# Learning a Greasy Groove: Edits to a Minibinder for a YqcC Family Protein

A groove lined with aromatic and aliphatic side chains is attractive to a binder, but it rarely comes alone. Here the target is a YqcC family protein from the bacterium *Alteromonas*. Its site combines a greasy floor (Trp48, Phe53, Phe57, Ile71, Ile73) with a second patch around Val79 and Trp80, and a rim that carries charge (Asp41, Arg56, Asp109) and exposed backbone. A binder has to fill the floor without leaving the rim's polar groups unsatisfied.

Target sequence: MYDEILPLLDSLEAQMKHRGLWSNKRPSAAALASTEPFACDSLSFNQWLQFIFIPRFKALILNHRPLPATIAISPAAQVWLADEVAIQKVLTEIDQTVAANASGNIGND

The starting binder is an 87-residue helical minibinder. Its third helix lies along the groove and does most of the touching, while its second helix covers one edge.

Starting binder sequence: MSKEFRERAEKLGKEAEGGNKKELKKIMVSLIKMLAEKIKETKDPERKEKLKRLMRKLLYVRILGEDESAESYRELIKEVVKELLKQ

Every structure and every outcome here is computed, not measured, so read each statement about binding as a model's prediction. Each mutant is compared with the best design so far, and its edits are carried forward only if it is predicted to bind better.

## 1. Y60W

Would it be possible to say how predicted binding shifts, if at all, with Y60W? Tyr60 sits on the binder's third helix, against the target's Ala39, Cys40 and Trp48.

It doesn't shift, according to the prediction, and the starting design stays the best so far. Trp60 touches the same three target residues, and the binder's Lys57 picks up Pro37. One large aromatic has replaced another, which probably explains the small effect.

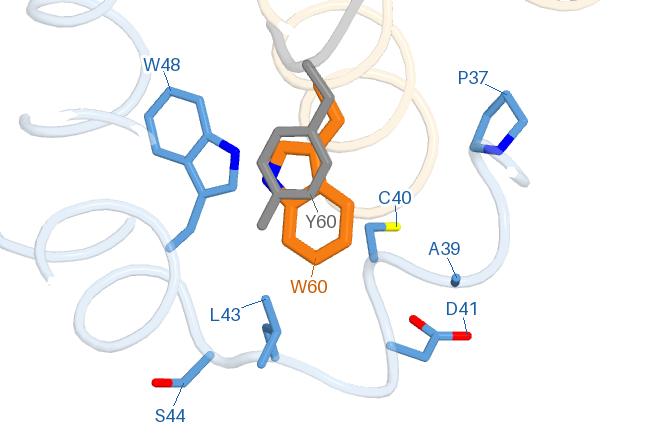
Close-up of Y60W, with the old side chain in gray, the new one in orange and target residues, including Ala39, Cys40 and Trp48, in blue. Each close-up shows one of several predicted models, with close polar atoms joined by dashes; only those that persist from model to model count as bonds in the text.

## 2. E66K

Claim: the E66K mutant and the best design so far are predicted to bind the target about equally. True or false? Glu66 lies in a loop after the third helix, close to the target's Asp109, and both are negative.

True, about equally, so the edit isn't kept. Lys66 forms a salt bridge with the target's Glu36 instead, and the binder's backbone at Leu64 gains a hydrogen bond to the target's Arg56. Swapping a repulsion for an attraction sounds like a gain, but the contacts don't explain why none is predicted.

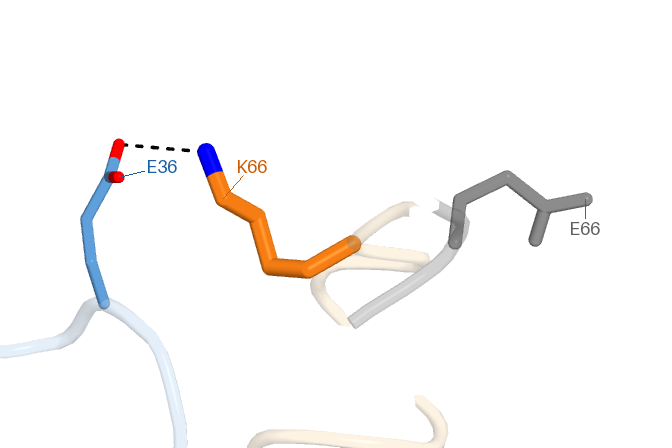
Close-up of E66K near the target's Glu36, with the old binder laid onto the new pose.

## 3. I63V

Could I63V cost the binder some of its predicted grip on the target? Ile63, on the third helix, is buried among the target's Trp48, Phe53, Arg56, Phe57 and Ile71.

No, the predicted grip stays as before, and the best design is unchanged. Val63 keeps only Trp48 and Phe53, while the binder's Ile32 adds a contact with Pro75. Valine is smaller but just as greasy, so the pocket likely still gets much of what it needs.

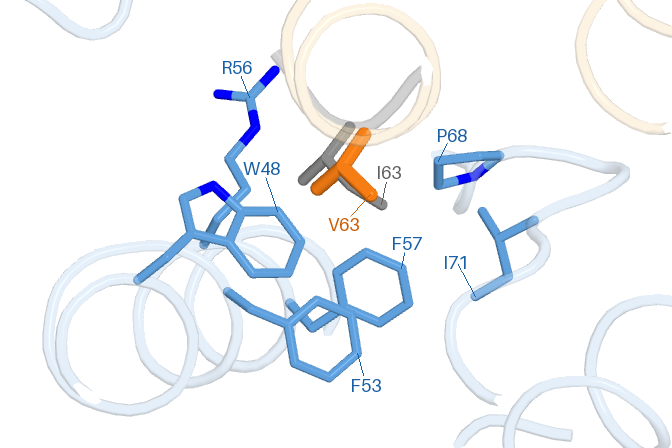
Close-up of I63V beside the target's Trp48, Phe53, Arg56, Phe57 and Ile71.

## 4. Y60M

Is predicted binding preserved, improved or reduced following Y60M? This returns to Tyr60 and its contacts with the target's Ala39, Cys40 and Trp48, now trying a flexible, unbranched side chain.

Preserved, so the starting design remains the reference. Met60 holds on to Cys40 and Trp48 and exchanges Ala39 for Pro37. Methionine is also largely hydrophobic, which may be enough for this spot.

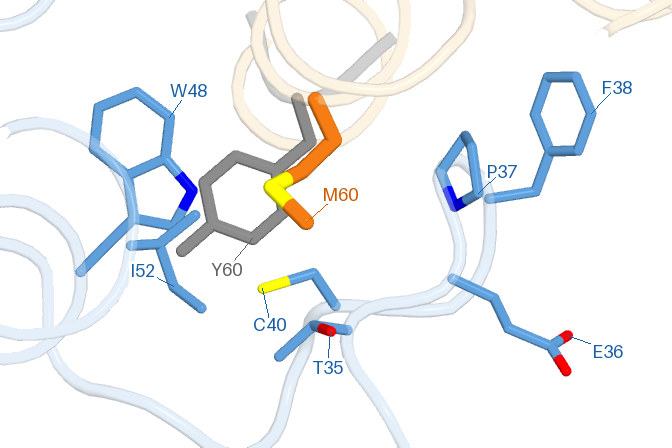
Close-up of Y60M with the target's Pro37, Cys40 and Trp48.

## 5. K25Q, I32W and R56Y

How does the mutant carrying K25Q, I32W and R56Y compare with the best design so far in predicted affinity? On the second helix, Lys25 rests against the target's Asp109 and Ile32 against Ala72. On the third, Arg56 hydrogen-bonds to the backbone of Cys40 and Leu43 and lies against Cys40 and Trp80.

It falls short of the reference in the prediction, and all three edits are dropped. The model doesn't settle on a placement it trusts, so there are no new contacts to interpret. Losing arginine's charge and its backbone hydrogen bonds may contribute, but three edits came together and none can be blamed alone.

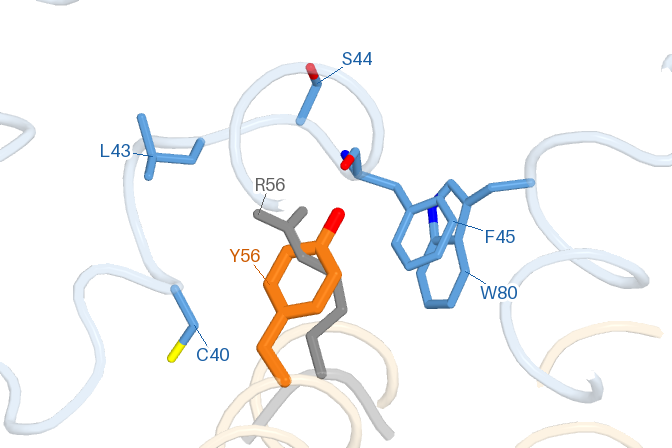
Close-up of R56Y near the target's Cys40, Leu43 and Trp80.

## 6. R62V

Would it be possible to say which way predicted binding moves with R62V? Arg62, on the third helix, looks busy: it hydrogen-bonds to the target's Thr70, both backbone and side chain, and forms a salt bridge with Asp109.

It doesn't move noticeably, and the edit isn't carried forward. Val62 gives up all that polar contact and packs against Ile71, while the binder's Tyr60 reaches Pro37. Perhaps the new greasy contact offsets the lost polar ones; either way, a salt bridge in a model need not be worth much.

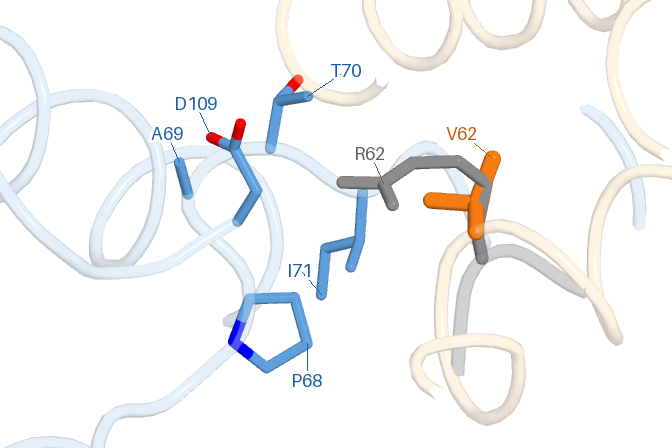
Close-up of R62V by the target's Thr70, Ile71 and Asp109.

## 7. A36E, L59A and Y60L

Claim: a mutant with A36E, L59A and Y60L is predicted to bind about as well as the best design so far. True or false? Ala36, on the second helix, touches the target's Pro75. Leu59 fills space beside Trp48 and Ile73, and Tyr60 sits on Ala39, Cys40 and Trp48.

False; the variant is predicted to bind far worse, and the best design stands. No reliable pose emerges. The set puts a charge beside a proline and shrinks a side chain in the greasy groove, and either could plausibly hurt, but the mutant can't say which edit matters most.

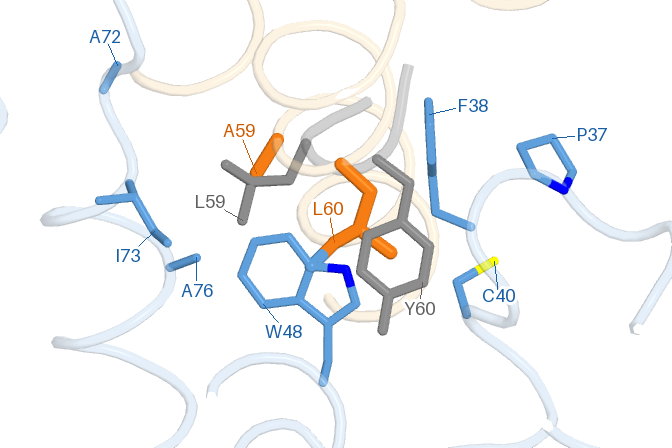
Close-up of Y60L and L59A around the target's Trp48, Ile73 and Ala76.

## 8. Y60K

Could Y60K cost the binder some of its predicted grip? It puts a positive charge where Tyr60 packs on the target's Ala39, Cys40 and Trp48.

No, the predicted grip stays about as before, and the starting design is still the one to beat. Lys60 touches only Cys40, and the binder's Arg56 loses its packing on that same residue. The thinner contact would suggest a loss, so the contacts don't account for this result.

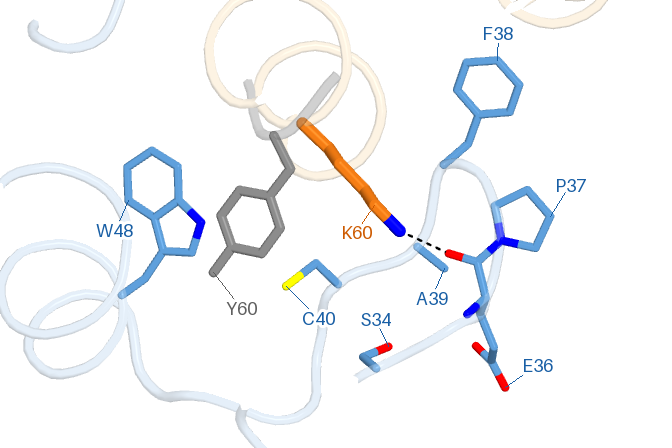
Close-up of Y60K next to the target's Cys40 and Trp48.

## 9. Y60V, L64Y and E66T

Is predicted binding preserved, improved or reduced following Y60V, L64Y and E66T? Tyr60 has its usual trio of Ala39, Cys40 and Trp48. Leu64, near the end of the third helix, packs on the target's Ile52 and Arg56, and Glu66 sits near the like-charged Asp109.

Preserved, so nothing is carried forward. Val60 and Thr66 both touch Pro37, and Tyr64 keeps Ile52 and Arg56. With three edits at once, gains and losses could be cancelling, and the contacts can't separate them.

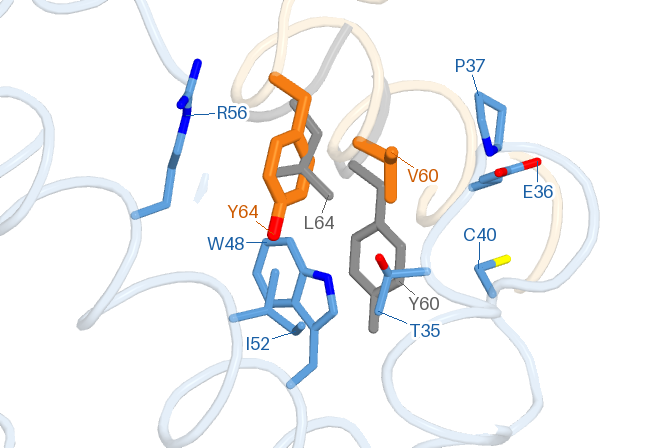
Close-up of Y60V and L64Y with the target's Pro37, Ile52 and Arg56.

## 10. K52L, L59Y and Y60F

How does the mutant with K52L, L59Y and Y60F measure up to the best design so far in predicted affinity? Lys52, early in the third helix, lies along the target's Val79 and Trp80. Leu59 packs on Trp48 and Ile73, and Tyr60 on Ala39, Cys40 and Trp48.

It falls far short of the reference in the prediction, which leaves the best design unchanged. Again the model finds no pose it trusts. A bulkier, more polar tyrosine in Leu59's place may not fit, but that is only one candidate among three edits.

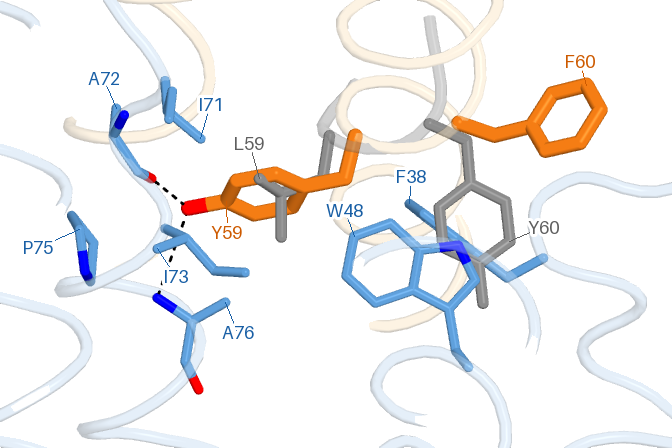
Close-up of L59Y and Y60F near the target's Trp48, Ile73 and Ala76.

## 11. L64F

Would it be possible to say how predicted binding shifts with L64F alone? Leu64 covers the target's Ile52 and Arg56.

It shifts upward, and L64F becomes part of the best design so far. Phe64 packs on Trp48, Phe53, Arg56, Phe57 and Leu60, a much broader set of target residues. Tyr60 gains a hydrogen bond to the target's Arg56 and Met55 reaches Pro75, while Ala36 lets go of Pro75 and Ile63 of Trp48. The likely reason is that a larger, flat aromatic fills this mostly aromatic pocket better.

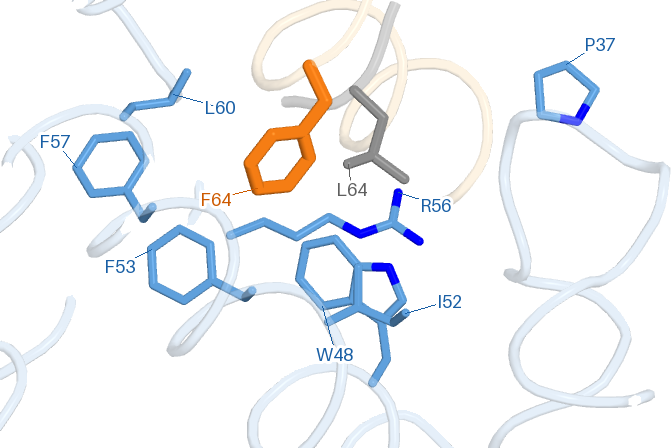
Close-up of L64F among the target's Trp48, Phe53, Arg56, Phe57 and Leu60.

## 12. K25I, R56M and Y60L

Claim: adding K25I, R56M and Y60L to the new best design leaves predicted binding about equal. True or false? Lys25 now has a salt bridge with the target's Asp109. Arg56 still hydrogen-bonds to the backbone of Cys40 and Leu43, and Tyr60 now packs on Pro37, Phe38, Trp48 and Ile52 as well as bonding to Arg56 of the target.

False; the variant is predicted to bind far worse, and the edits are discarded. Ile25 only grazes Thr70. Met56 finds greasy neighbors in Phe45, Trp48 and Trp80, and Leu60 keeps Pro37 and Trp48. What disappears is polar: the salt bridge and the hydrogen bonds at all three positions. That loss probably matters, though the share of each edit is unknown.

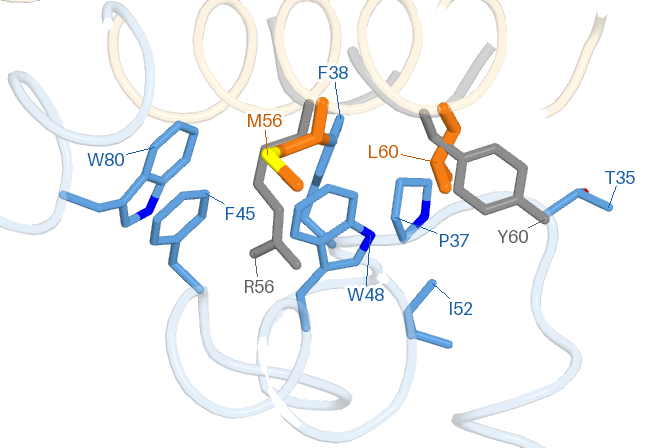
Close-up of R56M and Y60L with the target's Pro37, Phe45, Trp48 and Trp80.

## 13. E68Y

Could E68Y cost the binder some of its predicted grip? Glu68 is in the loop beyond the third helix and, in the best design so far, has no lasting contact with the target.

No, the predicted grip stays as before, and the edit isn't adopted. Tyr68 brushes Pro37 at most, and the binder's Lys40 loses a hydrogen bond to Gln78. A residue at the margin, making so little contact, probably has little to offer either way.

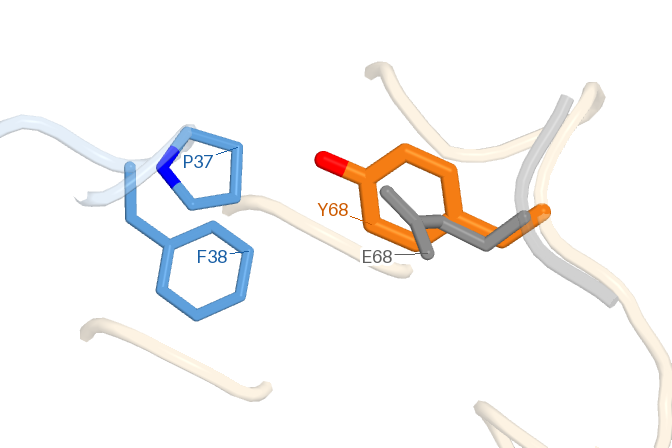
Close-up of E68Y near the target's Pro37 and Phe38.

## 14. M55L, K57R and R62Q

Is predicted binding preserved, improved or reduced following M55L, K57R and R62Q? All three are on the third helix. Met55 packs on the target's Pro75, Ala76, Val79 and Trp80, and Lys57 on Phe38. Arg62 hydrogen-bonds to Thr70 and pairs with Asp109.

Improved, and all three edits join the best design. Leu55 keeps all its contacts but Pro75, Arg57 adds Cys40, and Gln62 retains the hydrogen bond to the backbone of Thr70. Ile32 and Leu59 now reach Ala76, and Lys33 reaches Pro75, while Lys25 loses Asp109. Closer greasy packing may outweigh the lost charge pairs, but the gain belongs to the set, not to any single edit.

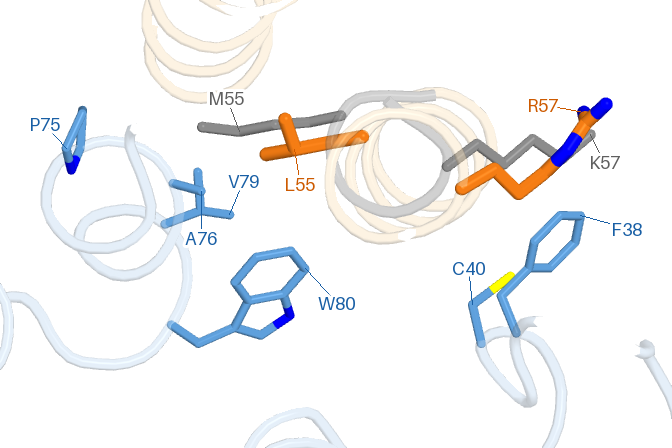
Close-up of M55L and K57R against the target's Phe38, Cys40, Ala76, Val79 and Trp80.

## 15. K52E

How does the K52E mutant compare with the best design so far in predicted affinity? Lys52 packs on the target's Val79 and Trp80, and this edit reverses its charge.

It falls short of the reference in the prediction, so Lys52 stays. Glu52 gains a hydrogen bond to Trp80 and still packs there, but loses Val79; elsewhere, Ile63 picks up Ile73. Losing the positive charge beside the tryptophan may be part of the cost.

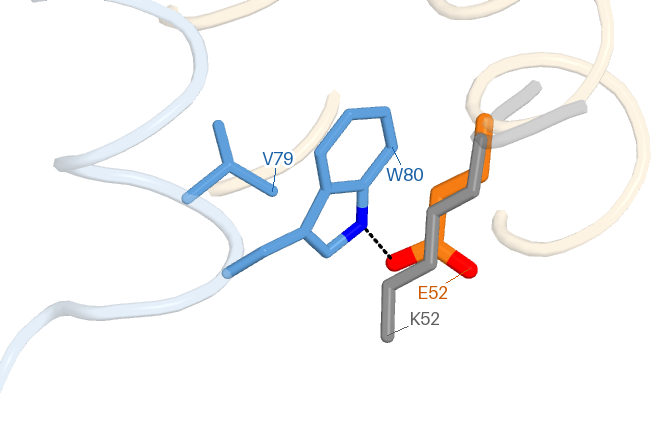
Close-up of K52E beside the target's Val79 and Trp80.

## 16. Y60Q

Would it be possible to say how predicted binding responds to Y60Q? In the best design so far, Tyr60 hydrogen-bonds to the backbone of Pro37 and to the target's Arg56, and packs on Pro37, Phe38, Trp48 and Ile52.

It doesn't shift, and the best design stays as it is. Gln60 is left with one hydrogen bond, to Trp48, while Ile63 gains Ile73. So much lost contact for so little change isn't explained by the model's contacts.

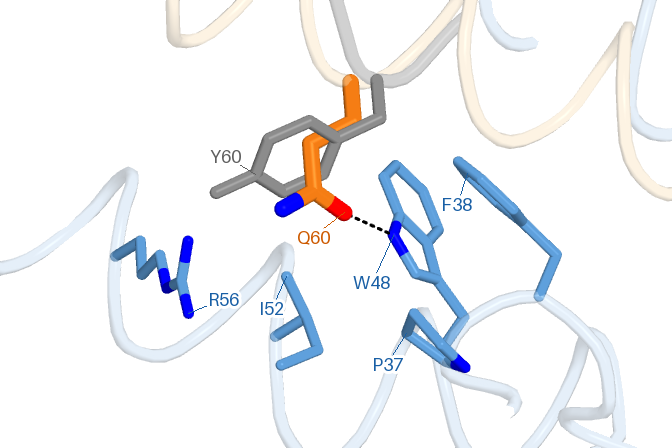
Close-up of Y60Q with the target's Pro37, Trp48, Ile52 and Arg56.

## 17. Y60K

Claim: Y60K, now tried in the improved design, leaves predicted binding about equal. True or false? Tyr60 has the same rich set of contacts as in the previous mutant, including the hydrogen bond to the target's Arg56.

False; the variant is predicted to bind worse, and Tyr60 is retained. Lys60 hydrogen-bonds to the backbone of Ser34 but sits close to Arg56, positive beside positive. Contacts by Ile32, Arg57 and Leu59 with Ala76, Phe38 and Ile73 also vanish. Charge repulsion is a likely contributor.

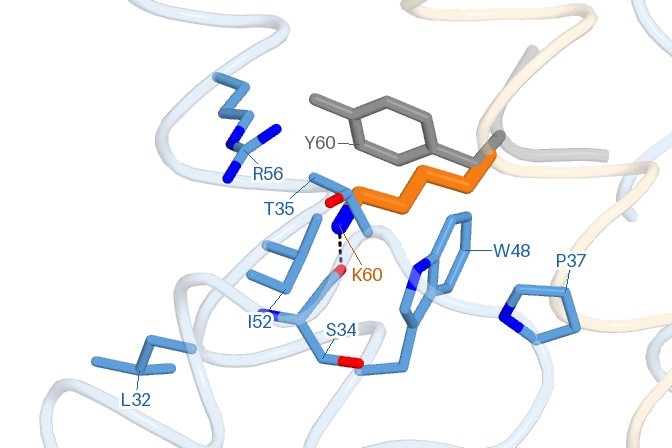
Close-up of Y60K near the target's Ser34, Pro37, Trp48 and Arg56.

## 18. K52L

Could K52L cost the binder some of its predicted grip? It keeps a greasy side chain against the target's Val79 and Trp80 but removes the charge of Lys52.

Yes, the predicted grip loosens, and the edit is rejected. Leu52 still packs on both residues, though Arg57 loses Phe38. Since the direct contacts survive, the missing positive charge is a reasonable suspect, not a proven one.

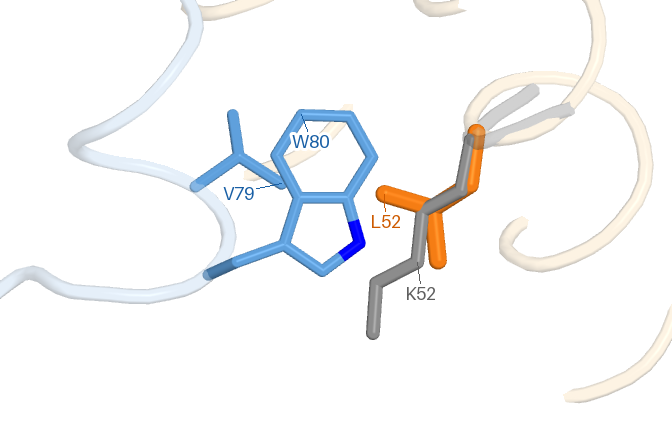
Close-up of K52L against the target's Val79 and Trp80.

## The final design

The overall best design carries L64F, M55L, K57R and R62Q, and is predicted to bind far better than the starting binder.

Final binder sequence: MSKEFRERAEKLGKEAEGGNKKELKKIMVSLIKMLAEKIKETKDPERKEKLKRLLRRLLYVQIFGEDESAESYRELIKEVVKELLKQ

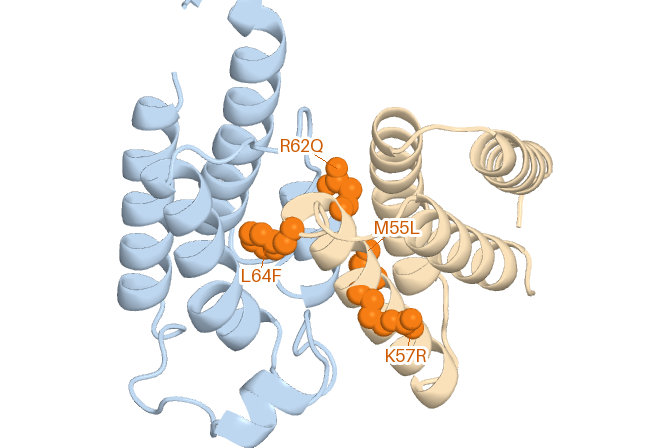
The whole final complex, with the target in pale blue, the binder in pale orange and the side chains that differ from the start as orange spheres.

## What this target wants from a binder

The predictions favor a third helix that fills the groove with well-sized greasy side chains. Position 64 gives the clearest lesson: phenylalanine, tested alone, reaches the pocket formed by the target's Trp48, Phe53, Arg56, Phe57 and Leu60. Tyrosine there, tested with two other edits, brought no gain. Position 63 accepts valine as well as isoleucine. Leucine at 59 looks worth keeping, since both sets that replaced it fared far worse, though neither isolates it.

Near the target's Val79 and Trp80, the predictions favor lysine at 52: glutamate and leucine each lose ground alone. Leucine at 55 belongs to a winning set, together with arginine at 57 and glutamine at 62, but its own share is unknown.

At the rim, arginine at 56 bonds to the exposed backbone of Cys40 and Leu43. It is sensible to keep, because both sets that removed it did worse, again without isolating it. Position 62 is more forgiving: valine costs nothing noticeable, and glutamine sits in the winning set, so a salt bridge to Asp109 doesn't seem essential.

Position 60 tolerates many side chains, but lysine is best avoided once phenylalanine is at 64. Loop positions 66 and 68 showed little leverage. Above all, be wary of changing several contact residues together: most such sets here lost predicted binding, and even the one that won can't say which edit to thank.